Shaping a Minibinder for the Flagellar Assembly Factor FliW

The starting design is a helical minibinder of 89 residues, modelled against FliW from Syntrophomonadaceae. Every structure and binding change described here comes from computation, and none has been checked by measurement.

Target: MQLQTAILGEINIDENYIINFPEAIPGFPGENKFVLIPLDDNSPFYYLQSVKTKDLCLIVADPFTFFIDYEIDLDEESLQKLEIIDETTNFTLYCILTIPEDFKKTTANLLGPVIINWDKKIGLQFIAQNSDYTTKHFIFPPSKSENLTAAREGL

Starting design: NEEAKILILLIQLIKLILVVKLGSEAKEFAEKDEESLKEKVKEMFSKLIEELKEIYEGDGDIIDLLNSEEFEKELVDFLVKFFKFRFKQ

Predicted complex (target, then binder):
Amino acid sequence: MQLQTAILGEINIDENYIINFPEAIPGFPGENKFVLIPLDDNSPFYYLQSVKTKDLCLIVADPFTFFIDYEIDLDEESLQKLEIIDETTNFTLYCILTIPEDFKKTTANLLGPVIINWDKKIGLQFIAQNSDYTTKHFIFPPSKSENLTAAREGL
Amino acid sequence: NEEAKILILLIQLIKLILVVKLGSEAKEFAEKDEESLKEKVKEMFSKLIEELKEIYEGDGDIIDLLNSEEFEKELVDFLVKFFKFRFKQ
């Protein structure tokens, strides 16, 4: 099918790759169908593009690329909604990125990952509880222009 | 490995940022001609690279990448192809 997108223009997608969000992502009522489009071959970055709304495109990323120790525990309700039956279910976590005008302040939402069951093509945003993660983890290493390391022996 | 992973990730971040910033403008330039799109991509690349050099001051490997004419050429070619294909149909 052909899909209209603001960023990518008109694209052809395989209808089998449409992901259903039975419960819409918070803030986007009525948005129940998305496609996941990689930025580049083997890129950790993706467009989560609304099927209905050409101007609605979320930028998501593989959180383990930036945060190797990332860990989230899904509750029973979310496992049921995603139809994740055991550890063999093919599902993936994605963190939503916020890319402000100052790109150095780009953040990842590690508290509320988007989870996709690829076997069933079901997605939802899971909001973790009792987590030390936040919605705004910087992914850019801050520039440290101070000369303290050099003054301290060039460590 | 850790340094190689950082470089690969930085390349993908640069691509992402430029696609996002160019997204609304690229349609206009892609409809004009390929050379106009290429000039716009080079302009935005140069601005982004100047900011990244400030962030990575003192990191020789990253600075070498950011100064590489080969990297600029590959990234400009990627973005021109990316927007040319998406807007010519």
């Amino acid at each position: 099918m052909q899909l209209q997108t603001a960023i990518l223009g008109e694209i052809n997608i395989d209808e089998n790759y449409i992901i259903n969000f039975p419960e819409a992502i918070p803030g986007f009522p009525g948005e129940n169908k998305f496609v996941l489009i990689p930025l580049d071959d083997n890129s950790p970055f993706y467009y989560l593009q609304s099927v209905k709304t050409k101007d609605l495109c979320l930028i998501v990323a593989d959180p383990f690329t930036f945060f190797i120790d990332y860990e989230i525990d899904l509750d029973e309700e979310s496992l049921q909604k995603l139809e994740i039956i055991d550890e063999t279910t093919n599902f993936t976590l994605y963190c939503i990125l916020t890319i402000p005008e100052d790109f150095k302040k780009t953040t990842a939402n590690l508290l509320g990952p988007v989870i996709i069951n690829w076997d069933k093509k079901i997605g939802l945003q899971f909001i973790a509880q009792n987590s030390d993660y936040t919605t705004k983890h910087f992914i850019f290493p801050p520039s440290k222009s101070e000369n303290l390391t050099a003054a301290r022996e060039g460590l | 490995n850790e340094e190689a992973k950082i470089l690969i990730l930085l390349i993908q971040l640069i691509k992402l940022i430029l696609v996002v910033k160019l997204g609304s403008e690229a349609k206009e330039f892609a409809e004009k001609d390929e050379e106009s799109l290429k000039e716009k991509v080079k302009e935005m690349f140069s601005k982004l690279i100047e900011e990244l050099k400030e962030i990575y001051e003192g990191d020789g490997d990253i600075i070498d990448l950011l100064n590489s004419e080969e990297f600029e050429k590959e990234l400009v070619d990627f973005l021109v192809k990316f927007f040319k294909f998406r807007f010519k149909q």

The binder's first helix lays Leu9, Leu13, Leu16, Ile17 and Val20 across a nonpolar surface that includes the target's Phe45, Ile59, Ile99, Phe103 and Phe140. Its second helix meets the target's Phe103, Lys104 and Phe140, while its fourth reaches the target's Leu8, Asp40 and Tyr47. Each mutant is made from, and compared with, the working design, meaning the best so far. All mutations are in the binder.

The predicted effect of glutamate 51 to alanine with leucine 52 to isoleucine, both in the second helix, is roughly neutral. Ala51 gives up a salt bridge to the target's Lys104 but still touches its Phe103, and Ile52 meets the target's Phe103 and Phe140 as leucine does. The salt bridge appears dispensable in this pairing. Neither mutation is kept.

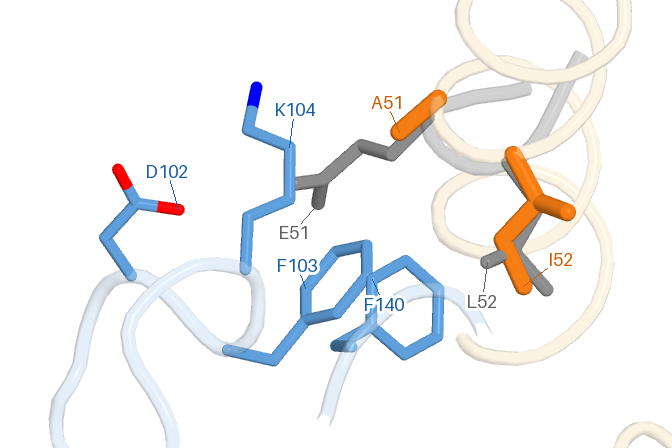
Glutamate 51 to alanine and leucine 52 to isoleucine near the target's Phe103, Lys104 and Phe140, with old side chains gray, new ones orange and target residues blue. Each close-up shows one of several predicted models, with close polar atoms joined by dashes; only those that persist from model to model count as bonds in the text.

After glutamate 51 to phenylalanine and arginine 86 to leucine, the binder is expected to lose affinity. Phe51 trades the salt bridge and the target's Phe103 for packing against its Lys104, Phe140 and Ser143. Leu86, in the fourth helix, retains contact with the target's Leu8. The ring may fit poorly, but either mutation could be responsible, and both are dropped.

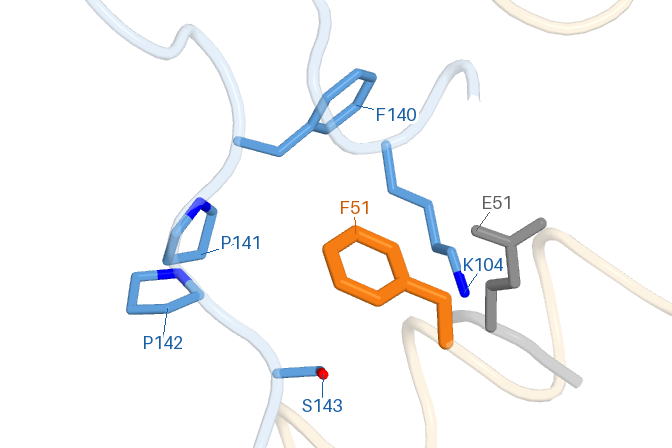
Glutamate 51 to phenylalanine by the target's Lys104, Phe140 and Ser143, with the old binder overlaid on the new pose.

Given isoleucine 55 to asparagine, the binder is predicted to bind worse. This second-helix residue keeps the target's Lys104 but loses its Phe140. Asparagine probably costs nonpolar surface without gaining a hydrogen bond in return, so isoleucine stays.

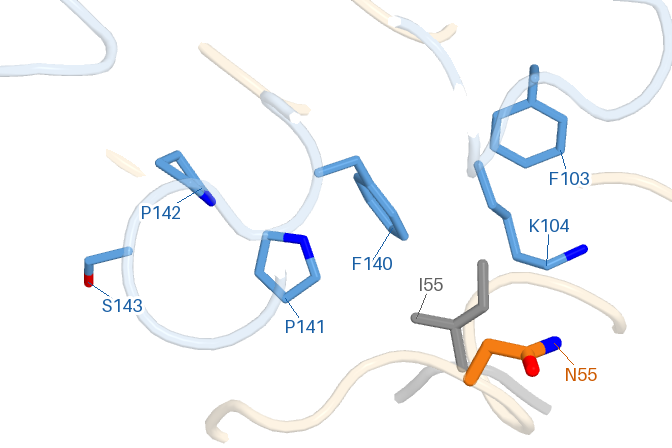
Isoleucine 55 to asparagine near the target's Lys104 and Phe140.

Engineered into the second helix, leucine 48 to methionine tightens predicted binding. Both side chains rest on the target's Phe103, but methionine is unbranched and flexible and may settle better against the ring. Elsewhere, the binder's Ile6, Leu13 and Ile17 gain the target's Pro141, Ile139 and Ile99, respectively, while its Leu9 and Ile55 lose the target's Thr65 and Phe140. This mutant becomes the working design.

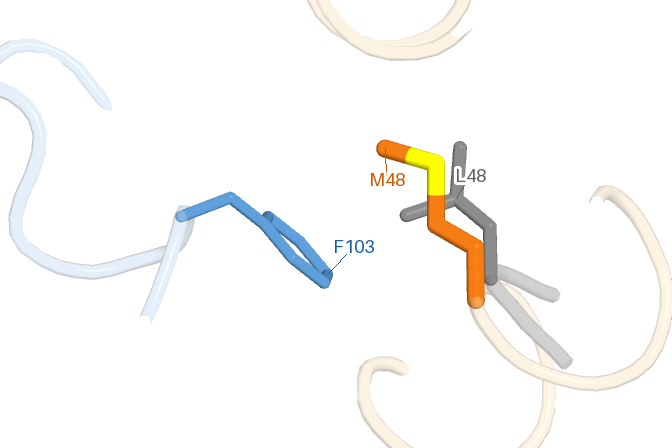
Leucine 48 to methionine against the target's Phe103.

The computed effect of changing phenylalanines 83 and 87 to tyrosine is neutral. In the fourth helix, Phe83 only grazes the target's Ile7, and Phe87 lies against its Leu8 and Gly9. Neither tyrosine holds a lasting contact, which suggests that this edge contributes little. The phenylalanines remain.

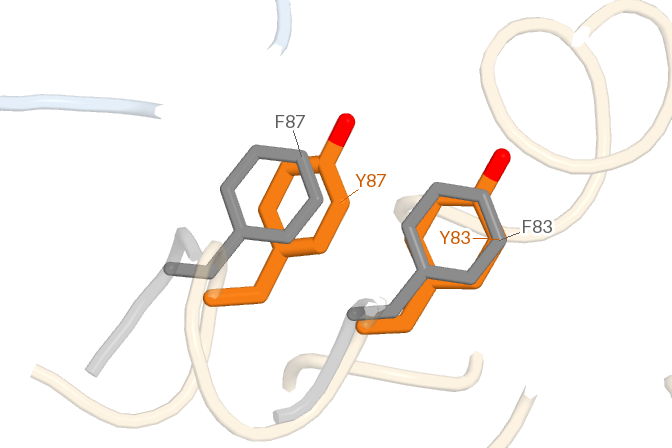
Phenylalanines 83 and 87 to tyrosine, with the old binder overlaid on the new pose and no target residue near enough to show.

With glutamine 12 to histidine and leucine 52 to phenylalanine, the binder shows a large loss in predicted affinity. His12, in the first helix, keeps the target's Pro44 and Phe45 and adds its Ser43. Phe52 keeps the target's Phe140 but loses its Phe103, and several binder contacts with the target's Ile139 and Pro141 disappear. A ring at 52 may disturb the seating, although this pair cannot separate the two effects. Both are discarded.

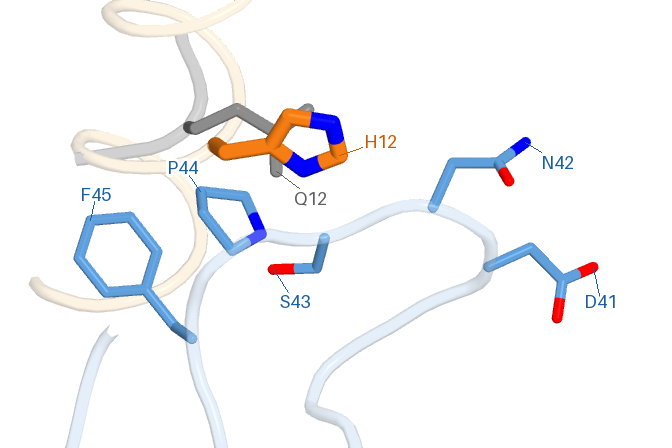
Glutamine 12 to histidine beside the target's Ser43, Pro44 and Phe45.

If the binder receives isoleucine 55 to glutamine and aspartate 64 to lysine, it is expected to bind better. Gln55 still packs against the target's Lys104 and adds a hydrogen bond to its Glu146, plausibly because glutamine reaches farther than asparagine. Residue 64, in the third helix, has no persistent target contact before or after, though its charge reversal could matter near so acidic a target. The credit cannot be divided, and both mutations enter the working design.

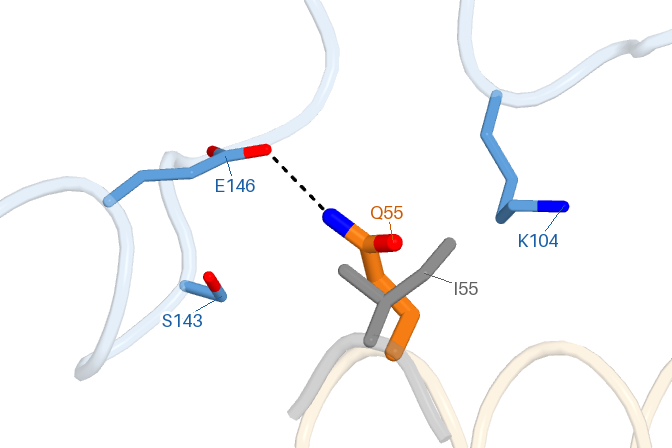
Isoleucine 55 to glutamine with the target's Lys104, Ser143 and Glu146.

The lysine 21 to arginine mutation, in the first helix, preserves predicted binding. Lysine donates a hydrogen bond to the backbone of the target's Pro100, and arginine's broader tip also reaches that of its Glu101. Meanwhile, the binder's Val20 loses the target's Ile99, perhaps offsetting any gain. Lysine is retained.

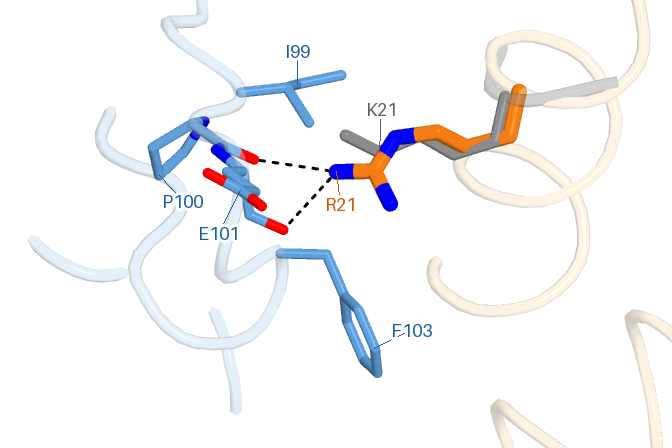
Lysine 21 to arginine near the target's Pro100 and Glu101.

The modelled effect of leucine 52 to phenylalanine alone is a large reduction in binding. The ring touches the target's Phe103 and Lys104, as leucine does, but the whole binder shifts. Its Gln12 leaves the target's Ser43 and Pro44, and its Leu13 leaves the target's Ile139. The site seems to lack room for a ring, so Leu52 stays.

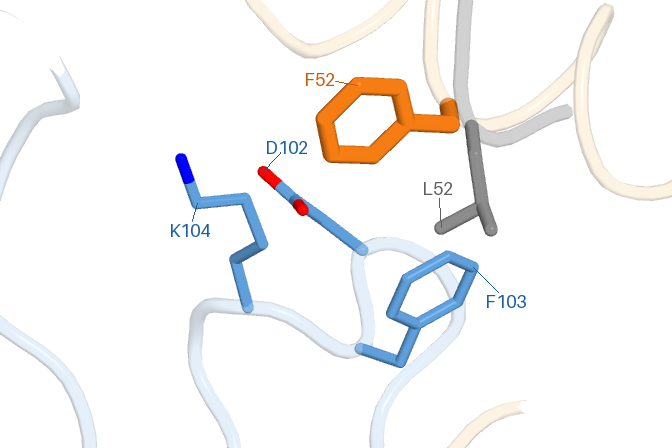
Leucine 52 to phenylalanine by the target's Phe103 and Lys104, with the old binder overlaid on the new pose.

After leucine 13 to phenylalanine, predicted affinity falls. Leu13 sits in the first helix among the target's Phe45, Ile139 and Phe140, and the ring additionally reaches its Phe66, Thr106 and Pro141. However, the binder's Ile6, Ile17 and Val20 each lose a partner. The added bulk probably gains its contacts at the expense of the rest of the helix, and the mutation is dropped.

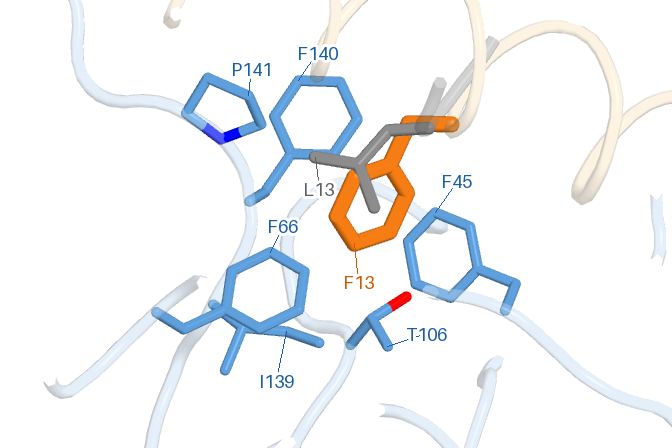
Leucine 13 to phenylalanine among the target's Phe45, Phe66, Ile139 and Phe140.

With isoleucine 17 changed to proline, the binder is predicted to bind far worse. Ile17 packs against the target's Ile99, Phe103 and Phe140, whereas the mutant cannot be placed reliably on the target. Proline lacks the backbone amide hydrogen that a helix needs, so it likely distorts the first helix as well as removing packing. Ile17 is kept.

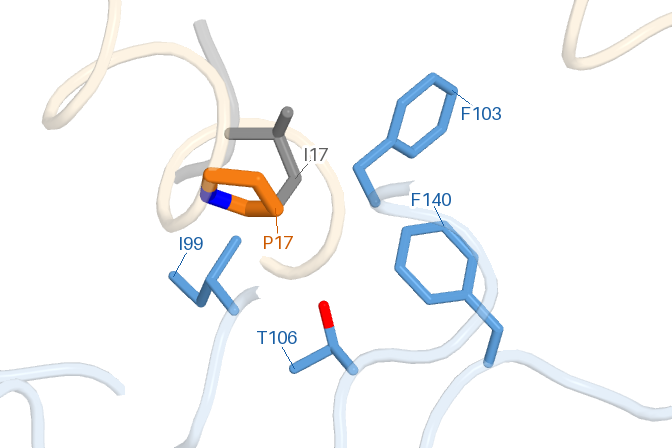
Isoleucine 17 to proline, overlaid on the earlier pose near the target's Ile99, Phe103 and Phe140.

Introduced into the first helix, leucine 16 to phenylalanine loosens computed binding. The ring keeps leucine's partners, the target's Leu39, Phe45, Ile59 and Ile99, and adds its Leu97. The binder's Gln12, one turn away, comes off the target's Ser43 and Phe45. Leucine may already fill this hollow, and it remains in place.

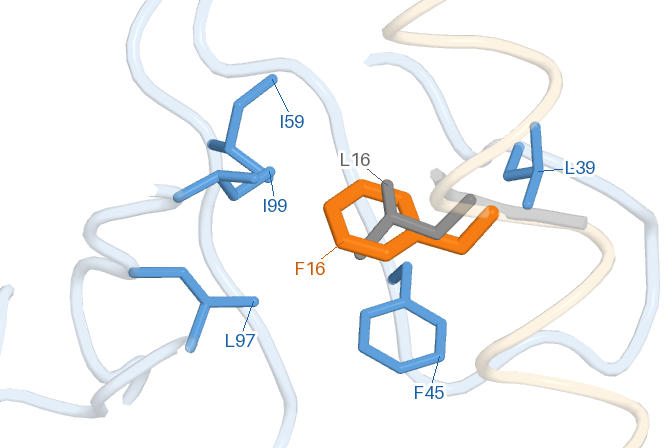
Leucine 16 to phenylalanine among the target's Leu39, Phe45, Ile59, Leu97 and Ile99.

The effect of leucine 10 to isoleucine on predicted binding is neutral. This first-helix side chain moves from the target's Phe140 to its neighbouring Pro141. Either nonpolar contact appears to serve, and the working design is unchanged.

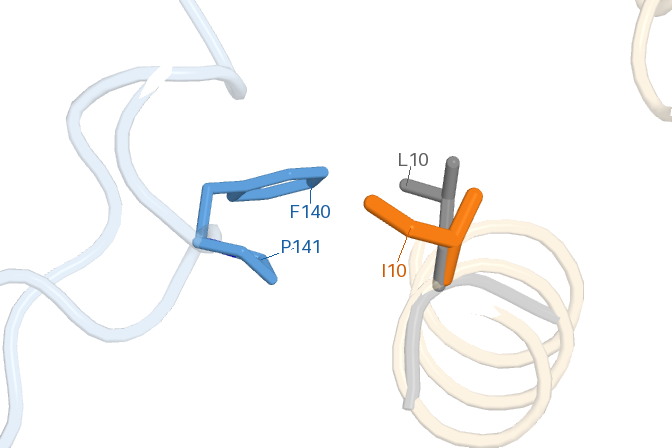
Leucine 10 to isoleucine beside the target's Phe140 and Pro141.

After phenylalanine 87 to tyrosine alone, the binder is expected to match the working design in affinity. Contact with the target's Gly9 lapses, again suggesting that the end of the fourth helix bears little load. The mutation is not adopted.

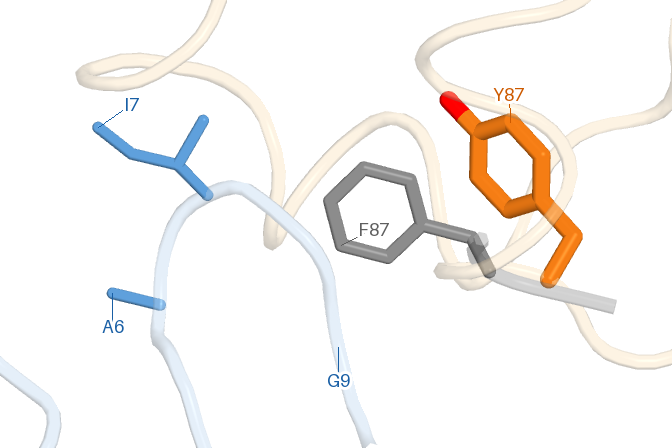
Phenylalanine 87 to tyrosine near the target's Ala6, Ile7 and Gly9.

Given leucine 52 to phenylalanine and phenylalanine 82 to histidine, the binder is predicted to bind worse. His82, in the fourth helix, keeps the target's Leu8 and gains a hydrogen bond to its Tyr47. Phe52 exchanges the target's Lys104 for its Phe140, and the binder shifts again. Phe52 alone could account for the loss, leaving the value of histidine uncertain. Neither is kept.

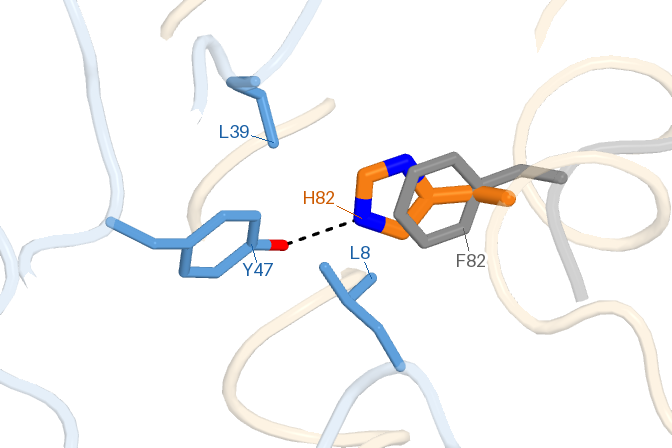
Phenylalanine 82 to histidine near the target's Leu8, Leu39 and Tyr47.

Together, lysine 21 to arginine and arginine 86 to asparagine preserve modelled binding. Arg21 bonds to the backbone of the target's Pro100 and Glu101 and touches its Phe103. Asn86 stays on the target's Leu8, and its backbone forms a hydrogen bond with that of the target's Glu10. These bonds may merely replace bonds to water, and the pair is set aside.

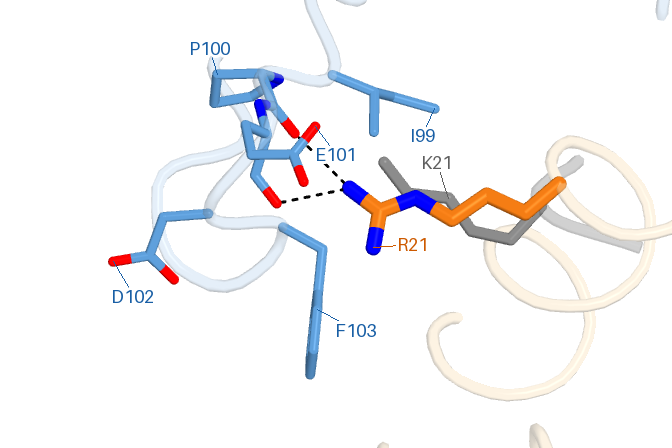
Lysine 21 to arginine by the target's Pro100, Glu101 and Phe103.

The predicted effect of lysine 15 to valine with isoleucine 17 to valine is neutral. Val15 forfeits a salt bridge to the target's Asp40 and only brushes its Leu39. The smaller Val17 keeps the target's Phe103 and Phe140 but loses its Ile99. The binder's Arg86 and Phe87 gain contacts, though these do not clearly explain why the losses cost so little. The working design stands.

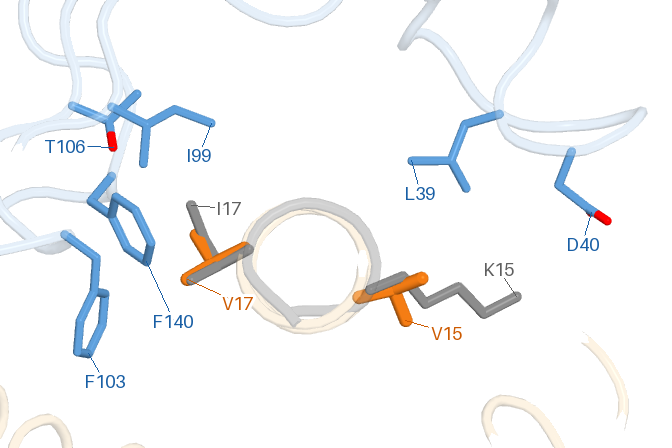
Lysine 15 and isoleucine 17 to valine near the target's Leu39, Asp40, Ile99, Phe103 and Phe140.

The best design overall carries leucine 48 to methionine, isoleucine 55 to glutamine and aspartate 64 to lysine. It is predicted to bind far better than the starting design, and its interface is modelled with confidence.

Final design: NEEAKILILLIQLIKLILVVKLGSEAKEFAEKDEESLKEKVKEMFSKMIEELKEQYEGDGDIIKLLNSEEFEKELVDFLVKFFKFRFKQ

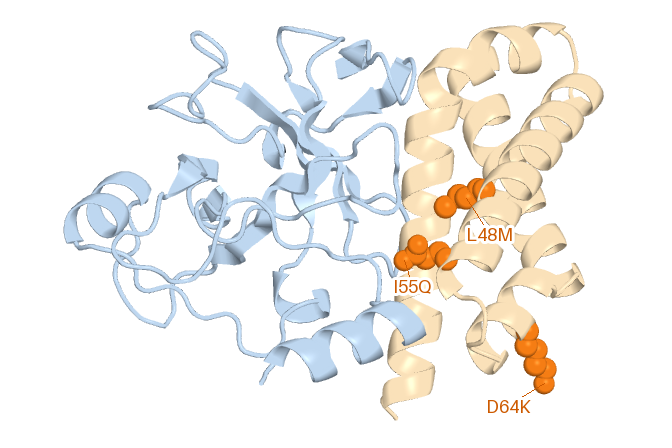
The final complex, with the target pale blue, the binder pale orange and the side chains that differ from the start as orange spheres.

For this target, the predictions favor an unbroken first helix with medium-sized aliphatic side chains. That means leucine at binder positions 13 and 16, over the target's Phe45 and its neighbours, and isoleucine or perhaps valine at 17, against the target's Phe103 and Phe140. In the second helix, they favor methionine at 48 and leucine or perhaps isoleucine at 52, both on the target's Phe103. Glutamine at 55, reaching the target's Glu146, is favored in company with lysine at 64.

Binder positions 10, 21, 83 and 87 appear to tolerate conservative changes, and the salt bridges from 15 and 51 can each be lost in the pairings tested. The predictions disfavor proline at 17, asparagine at 55, and phenylalanine at 13, 16 and especially 52, where extra bulk seems to unseat the packing around it.